# Designing a nanobody against a putative pterin-4-alpha-carbinolamine dehydratase

The site on this putative pterin-4-alpha-carbinolamine dehydratase from Actinomycetota is largely helical and mixes charged with nonpolar side chains. A binder has to cover nonpolar surface without stripping water from charges it cannot compensate. All structures here are computed, and every verdict on binding is a prediction drawn from a modelled interface, not a measurement.

Target sequence: MHHFNSGWFNVNVTSVGEEENGGGTTLAGWAEDAAGLHRDFQFSDFTTAWRFMGLVATAAERTDHHPDWSNSYNQVSITLISHDVGKVTGRDRRLAALIDEIHHTVSVEDR

Starting nanobody: QVQLQESGGGLVQAGSSLRLACAATGSIEDLDLVGWYRQAPGKQRGMVAIIEDKGWDPYADSVKGRFTISRDNAKNTVYLQMNSLKPEDTATYYCHALGLADHLKELSLSRYWGQGTQVTVSS

In silico complex, binder last:
């Protein structure tokens, strides 16, 4: 964990488990099955959900790895899977961890 | 390293206006979201106004119609124009930024806070 004097820090995502590009991780809140990693998010209002989605969209563009997702007012449903190989990979787990960080940041700072 | 520097706070009477500025220094080209938060003594820090890179500028309900956030990209500066100030606007105002940065093949969320500028509105 790194600190800067403005109170921010990098959070390193640690994979728990093994293999390939990531194996099992402790991604609390995500459910994994054959169709991918799944998580639903709920926010206080649409403005907060949209802010969350905007940051996720930016991350997806920069990593060239995009979620399957939907939004209904203050709810966002996300599924991550590597369509090129038809299964969950390290790319999905890294994006899931970043999505969790974005969710935490947006939820804490919009209160 | 990115640093945020607030300015423009002060002591004013109710009904007055102030303009806060947040100047960003350092490697700031990739900030995705910049905004203002405030914290009164004994209260939690709360969002005031945010500029998102792609166009939606959310405001706290308590400041809608009175405060306006804006950005000057050439100066890497975000402004908060505060009109019709009320005693309940008294707080330390913090500039805050989020950026997605690539570091050693890992994309991570970087969070930046200024040191704050005091706004005090007397009745």
């Amino acid at each position: 964990m790194h600190h800067f004097n403005s109170g921010w820090f990098n959070v390193n995502v640690t994979s728990v488990g093994e293999e390939e590009n990531g194996g099992g991780t402790t991604l609390a809140g995500w459910a994994e099955d054959a169709a991918g990693l799944h998580r639903d998010f709920q926010f206080s209002d649409f403005t907060t959900a949209w802010r969350f989605m905007g940051l996720v969209a930016t991350a997806a563009e920069r990593t060239d790895h995009h979620p399957d997702w939907s939004n209904s007012y203050n709810q966002v449903s996300i599924t991550l899977i590597s369509h090129d190989v038809g299964k969950v990979t390290g790319r999905d787990r890294r994006l899931a961890a970043l999505i969790d960080e974005i969710h935490h940041t947006v939820s804490v700072e919009d209160r | 390293q990115v640093q945020l520097q607030e300015s423009g706070g002060g002591l004013v009477q109710a009904g007055s206006s102030l303009r806060l500025a947040c100047a960003a220094t350092g490697s700031i080209e990739d900030l995705d979201l910049v905004g203002w938060y405030r914290q009164a003594p004994g209260k939690q820090r709360g969002m005031v106004a945010i500029i998102e890179d792609k166009g939606w500028d959310p405001y706290a309900d308590s400041v809608k119609g009175r405060f306006t956030i804006s950005r000057d990209n050439a100066k890497n500066t975000v402004y908060l124009q505060m009109n019709s100030l009320k005693p309940e606007d008294t707080a330390t105002y913090y500039c805050h930024a989020l950026g997605l940065a690539d570091h050693l093949k890992e994309l991570s969320l970087s969070r930046y806070w200024g040191q704050g500028t005091q706004v005090t509105v007397s009745s």

Residues are numbered sequentially along each chain, not by an antibody scheme. Each mutant is compared with the parent, meaning the best design so far. The starting nanobody has no reliable pose on the target.

## 1. Positions 29, 52 and 56

Glu29Ser in CDR1 and Glu52Tyr/Trp56Gln in CDR2 together score below the parent. The mutations remove two negative charges and trade an indole for an amide. Neither design docks convincingly, so contacts cannot explain the decline.

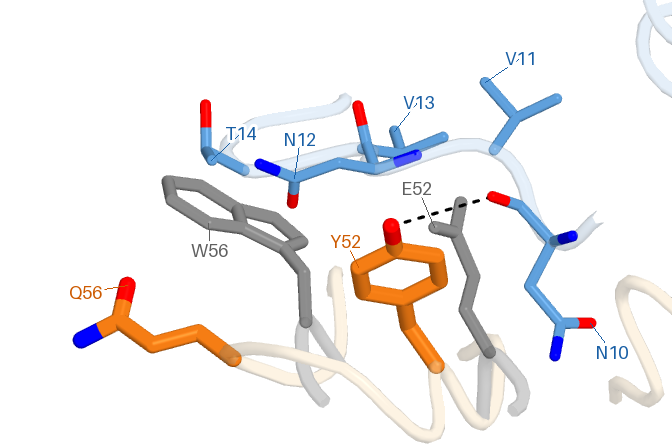
Glu52Tyr/Trp56Gln near target Asn10 to Thr14, with the parent overlaid on the mutant's pose, old side chains in gray, new ones in orange and target residues in blue. In every panel, a dashed line is a polar contact in that particular model; some don't hold up in repeat predictions, and the text doesn't count them.

## 2. Positions 32, 52 and 100

Asp32Trp/Glu52Asp/Leu100Ile, one mutation in each CDR, leaves the modelled interface about level. An added aromatic ring, a shorter acid and a reshaped aliphatic side chain still yield no dependable pose, and the parent stays.

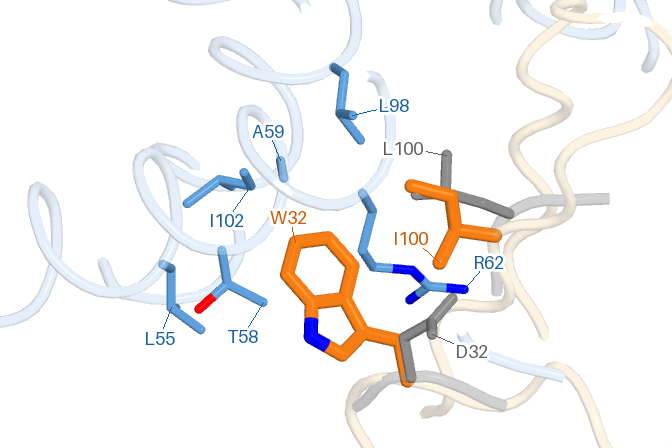
Asp32Trp/Leu100Ile near target Leu55, Thr58, Ala59, Arg62, Leu98 and Ile102, with the parent overlaid.

## 3. Position 111

Arg111His in the binder's CDR3 scores about the same as the parent and is not kept. Replacing a long cation with a compact, mostly neutral ring does not by itself settle the nanobody on the target.

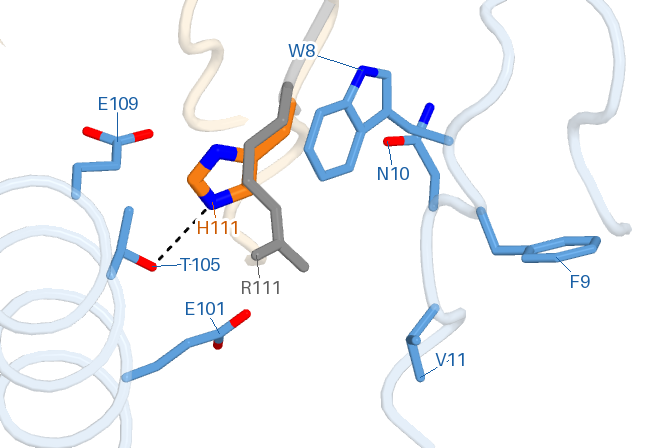
Binder Arg111His near target Trp8 to Val11, Glu101, Thr105 and Glu109.

## 4. Position 30

With Asp30Tyr in CDR1, the modelled interface deteriorates. A small acid becomes a bulky phenol, but the placement remains too uncertain to say whether charge or size matters.

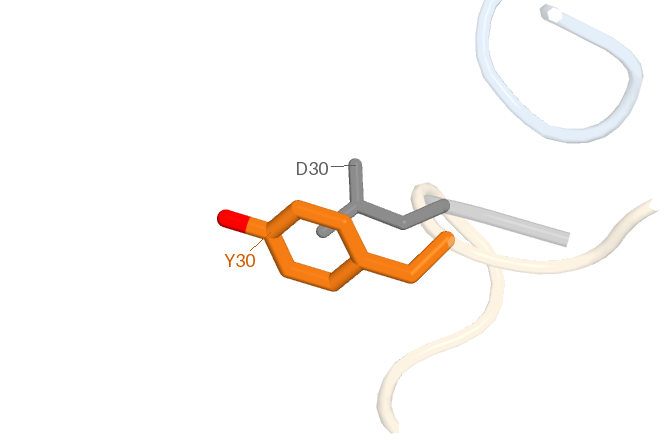
Asp30Tyr with the parent overlaid and no target residue close enough to draw.

## 5. Positions 32, 101 and 111

Asp32Gln/Ala101Glu/Arg111His improves the modelled interface and becomes the parent. A credible pose now appears. In CDR1, Gln32 lies against target Leu55, while in CDR3 His111 rests on target Thr105 and the binder's Glu101 finds no lasting partner.

A neutral amide is plausibly a better neighbour for leucine than a carboxylate is. Arg111His made no difference alone, so the gain seems to need at least one of the other mutations, though which is unresolved.

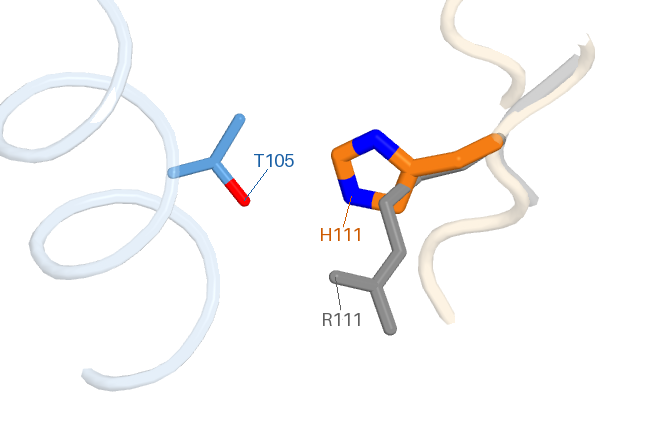
Binder Arg111His beside target Thr105, with the parent overlaid.

## 6. Positions 52 and 53

Glu52Tyr/Asp53Asn scores far below the parent. The parent's Glu52 lies against target Arg51 and its Asp53 grazes target Asn5, whereas the mutant has no reliable pose at all. Removing two CDR2 acids near an arginine may cost electrostatic attraction, but their separate shares are unknown.

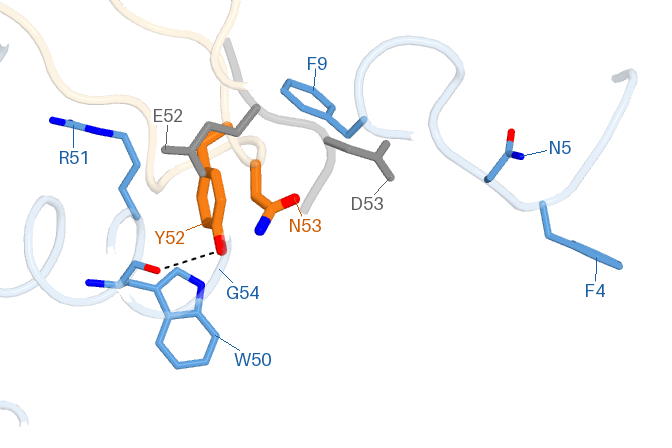
Glu52Tyr/Asp53Asn near target Phe4, Asn5, Phe9, Trp50, Arg51 and Gly54.

## 7. Position 110

Ser110Val in CDR3 scores above the parent and is carried forward. Neither serine nor valine holds a consistent contact with the target, so the benefit has no direct explanation. The beta-branched valine might help shape the loop around the binder's Leu109 and His111.

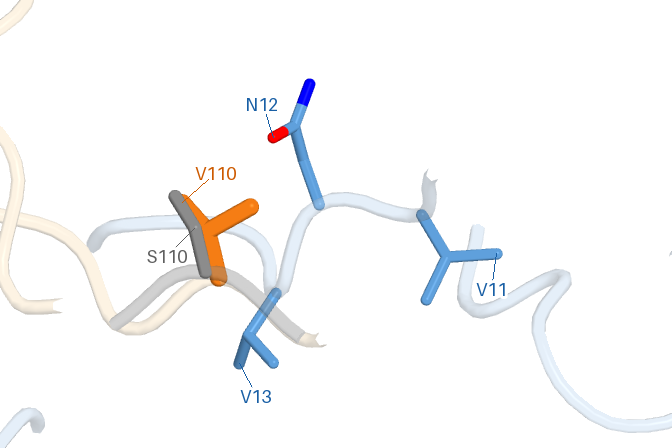
Ser110Val near target Val11, Asn12 and Val13, with the parent overlaid.

## 8. Position 52

The modelled interface deteriorates with Glu52Tyr alone. Binder Glu52 both packs against target Arg51 and forms a salt bridge with it, and tyrosine preserves only the packing. The nanobody also moves, separating its Ile50 from target Glu109 and breaking the salt bridge from its Asp102 to target Arg62. A neutral ring apparently cannot replace the acid at this spot.

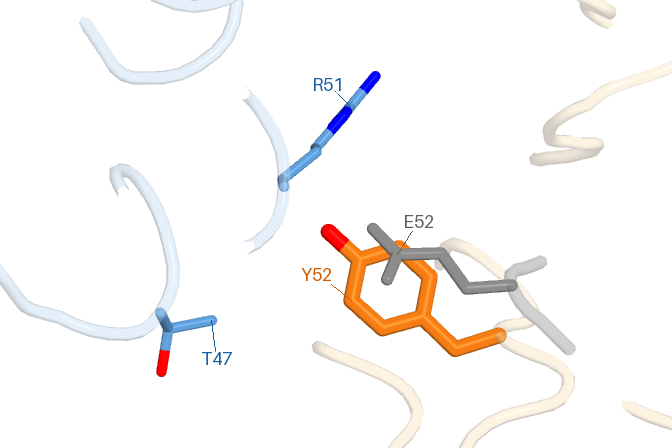
Glu52Tyr beside target Thr47 and Arg51.

## 9. Position 56

Trp56Gln scores below the parent. The CDR2 tryptophan nestles against target Phe46, Thr47 and Trp50, while glutamine keeps no stable contact. This largely aromatic helical patch probably needs the broad nonpolar face of the indole, which a small, flexible amide lacks.

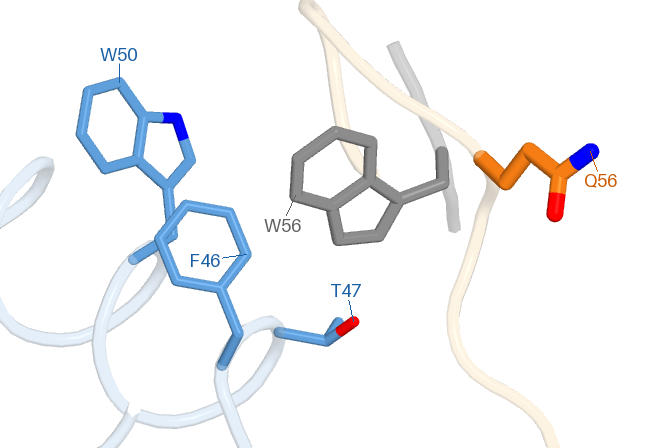
Trp56Gln beside target Phe46, Thr47 and Trp50.

## 10. Positions 58 and 102

Pro58Thr/Asp102Phe improves the modelled interface greatly, and this mutant takes over as parent. In CDR2, Pro58 only brushes target Arg51, whereas the new threonine hydrogen-bonds to it. In CDR3, Phe102 gives up the aspartate's salt bridge to target Arg62 and packs against that arginine instead. The pose adjusts, and binder Leu33 and Tyr37 lose their respective contacts with target Leu55 and Glu109.

Threonine offers a hydroxyl that proline lacks, and an aromatic ring can lie along an arginine's aliphatic stem or guanidinium group. Either could drive the gain, and this mutant does not separate them.

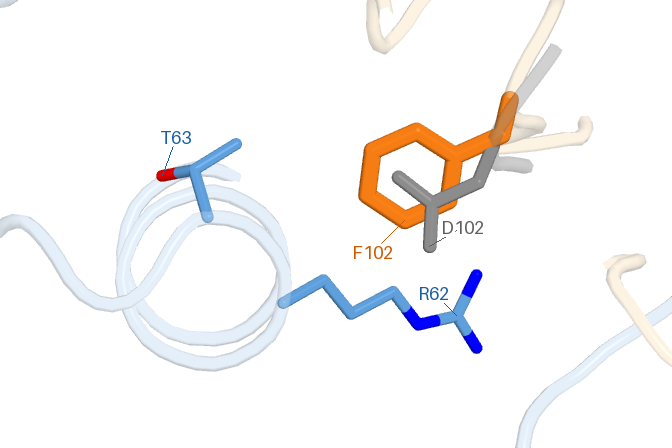
Asp102Phe beside target Arg62 and Thr63.

## 11. Positions 52 and 56

Glu52Tyr/Trp56Gln falls far below the new parent. Binder Tyr52 touches and hydrogen-bonds to target Arg51, but the salt bridge is gone, and Gln56 again fails to engage the target's aromatic patch. In the altered pose, binder Leu33, Ile50 and Thr58 all let go of Arg51. Each mutation was unfavorable alone, and the new hydrogen bond evidently does not make up for the combined losses.

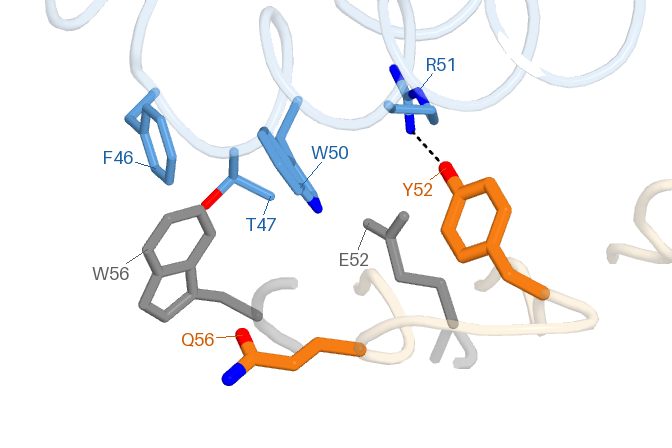
Glu52Tyr/Trp56Gln beside target Phe46, Thr47, Trp50 and Arg51.

## 12. Positions 56 and 58

Under Trp56Gln/Thr58Val, the modelled interface deteriorates sharply. The tryptophan's packing disappears, and valine, shaped like threonine but without its hydroxyl, makes only glancing contact with target Arg51. As the binder shifts, its Val34 reaches target Phe9, but its Ile50 contact and Glu52 salt bridge with Arg51 are lost. This fits a useful role for the hydroxyl, although the accompanying loss of Trp56 prevents a clean test.

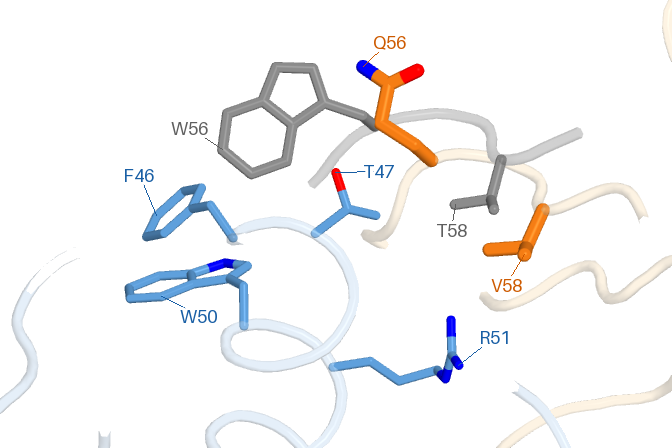
Trp56Gln/Thr58Val beside target Phe46, Thr47, Trp50 and Arg51.

## 13. Positions 52 and 108

Glu52Tyr/Ser108Leu scores below the parent. Tyrosine again lies against target Arg51 without pairing its charge, and CDR3 position 108 only skims target Leu98 as either serine or leucine. The pose moves, costing the contact of binder Ile50 with Arg51 and the hydrogen bond from binder His111 to target Thr105. The missing acid is the likelier cause.

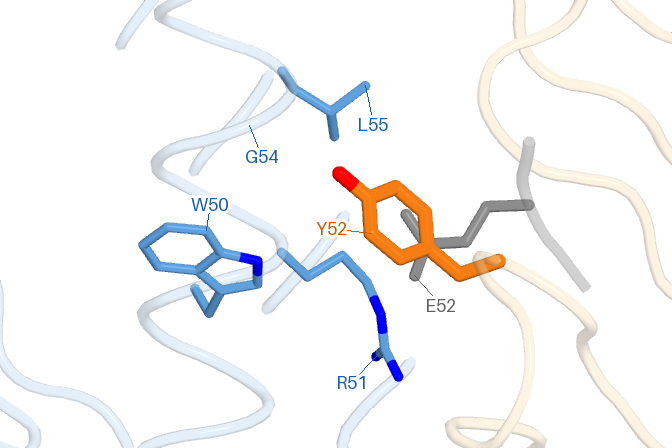
Glu52Tyr near target Trp50, Arg51, Gly54 and Leu55.

## 14. Positions 30 and 99

The modelled interface is essentially unchanged by Asp30Ser/Gly99Ala, so the parent stands. Serine forfeits the salt bridge from binder Asp30 to target Arg62, and CDR3 position 99 has no persistent partner before or after. A shift in pose also parts binder Ile50 from target Arg51. Unless the alanine compensates, this salt bridge appears to contribute little.

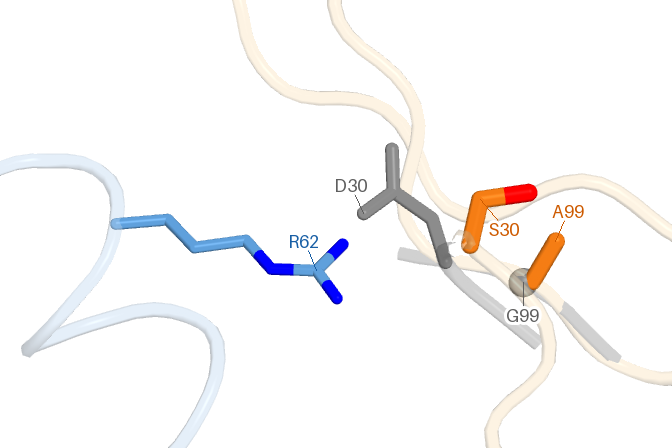
Asp30Ser/Gly99Ala with target Arg62 and the parent overlaid.

## 15. Positions 53 and 106

Asp53Leu/Glu106Phe scores level with the parent and is set aside. CDR2 position 53 has no regular contact as either residue. In CDR3, Phe106 settles against target Arg94, which the glutamate hardly reaches, while the pose changes and binder Ile50 leaves target Arg51. Placing a ring against an arginine thus does not guarantee a net gain.

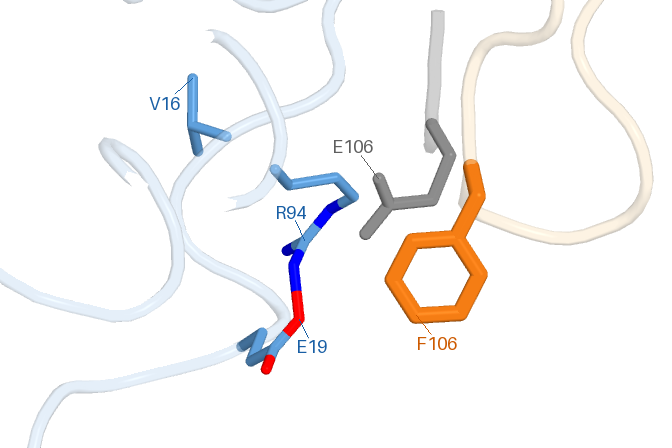
Glu106Phe near target Val16, Glu19 and Arg94.

## 16. Position 52

Glu52Tyr, made alone in the current parent, scores far below it. Packing against target Arg51 survives, but the salt bridge does not, and the displaced binder loses the hydrogen bond from its His111 to target Thr105. The acid may therefore help position the whole nanobody. The contacts do not show why the decline is steeper than with Ser108Leu also present.

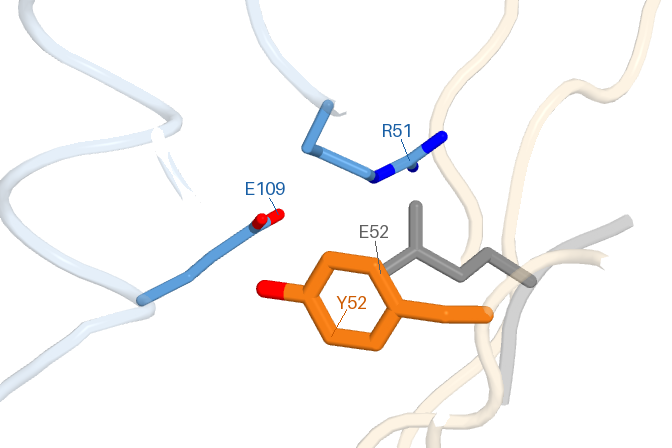
Glu52Tyr with target Arg51 and Glu109 and the parent overlaid.

## 17. Positions 50, 106 and 107

Ile50Phe/Glu106Ser/Leu107Ile causes a steep deterioration of the modelled interface. The mutant can no longer be placed reliably. In the parent, CDR2 Ile50 touches target Arg51 and Glu109, Glu106 grazes target Arg94, and CDR3 Leu107 fits among target Ala59, Arg62, Thr63 and Leu98. Extra bulk at 50 or altered branching at 107 could spoil a close fit, but no single mutation can be blamed.

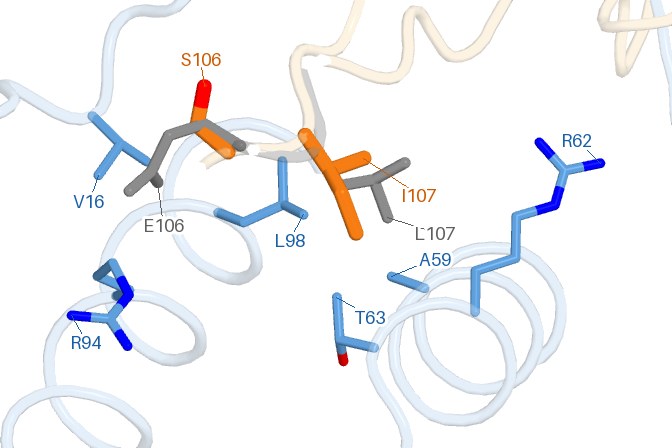
Glu106Ser/Leu107Ile near target Ala59, Arg62, Thr63, Arg94 and Leu98, with the mutant overlaid on the parent's pose.

## 18. Positions 31 and 112

Leu31Gln/Tyr112Ile scores below the parent. Neither position, in CDR1 and CDR3 respectively, holds onto the target before or after, yet the pose changes. Binder Asp30 gains packing against target Thr58 and Arg62, and binder Gln32 hydrogen-bonds to that threonine. Meanwhile, binder Ile50 loses target Arg51, and the backbone hydrogen bond between binder Leu100 and target Arg62 breaks. The original residues may support the loops from within the nanobody.

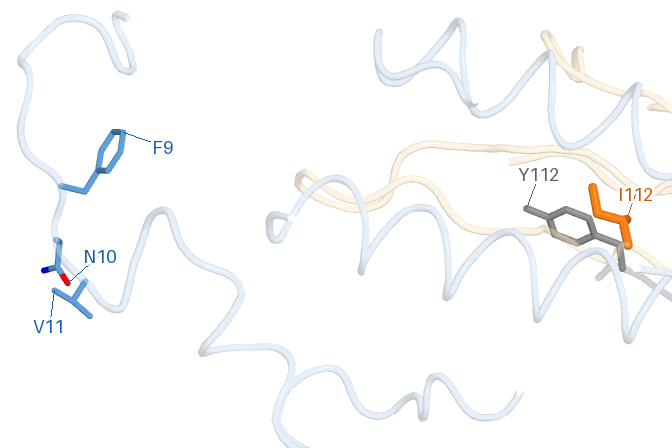
Tyr112Ile near target Phe9, Asn10 and Val11.

## The resulting design

The best design is mutant 10, which carries Asp32Gln/Pro58Thr/Ala101Glu/Asp102Phe/Ser110Val/Arg111His. It scores far above the starting nanobody, and its interface is predicted with confidence.

Final nanobody: QVQLQESGGGLVQAGSSLRLACAATGSIEDLQLVGWYRQAPGKQRGMVAIIEDKGWDTYADSVKGRFTISRDNAKNTVYLQMNSLKPEDTATYYCHALGLEFHLKELSLVHYWGQGTQVTVSS

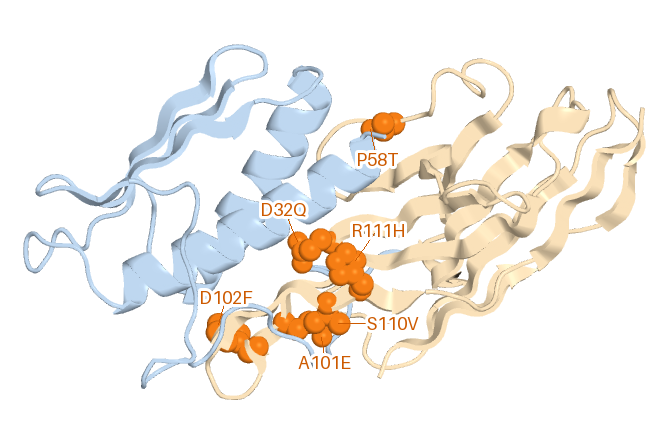
The final complex, with the target in pale blue, the binder in pale orange and side chains that differ from the start as orange spheres.

## What the predictions favor

The firmest preferences lie in CDR2: an acid at binder position 52 to pair with target Arg51, and a large aromatic at 56 to cover target Phe46, Thr47 and Trp50. Binder Thr58 adds a hydrogen bond to Arg51, with Leu33 and Ile50 packed alongside. At target Arg62, the best model has a ring from binder Phe102 and a backbone hydrogen bond with Leu100, while the Asp30 salt bridge looks dispensable. Thr58 and Phe102 are favored as a pair.

CDR3 supplies aliphatic coverage of the helices. Its Leu98 meets target Leu55 and Thr105, Leu100 and Leu107 share the surface around target Ala59 and Leu98, and Leu109 meets target Glu101 and Ile102. Binder Gln32 also covers Leu55, His111 hydrogen-bonds to Thr105, and framework Gln44 hydrogen-bonds to target Arg111, though their individual worth is uncertain. Valine is favored over serine at binder position 110 despite having no steady contact.

The predictions argue against tyrosine at binder position 52 and glutamine at 56. They also counsel care in reshaping Ile50 and Leu107 or replacing Leu31 and Tyr112, although these were changed only in combination.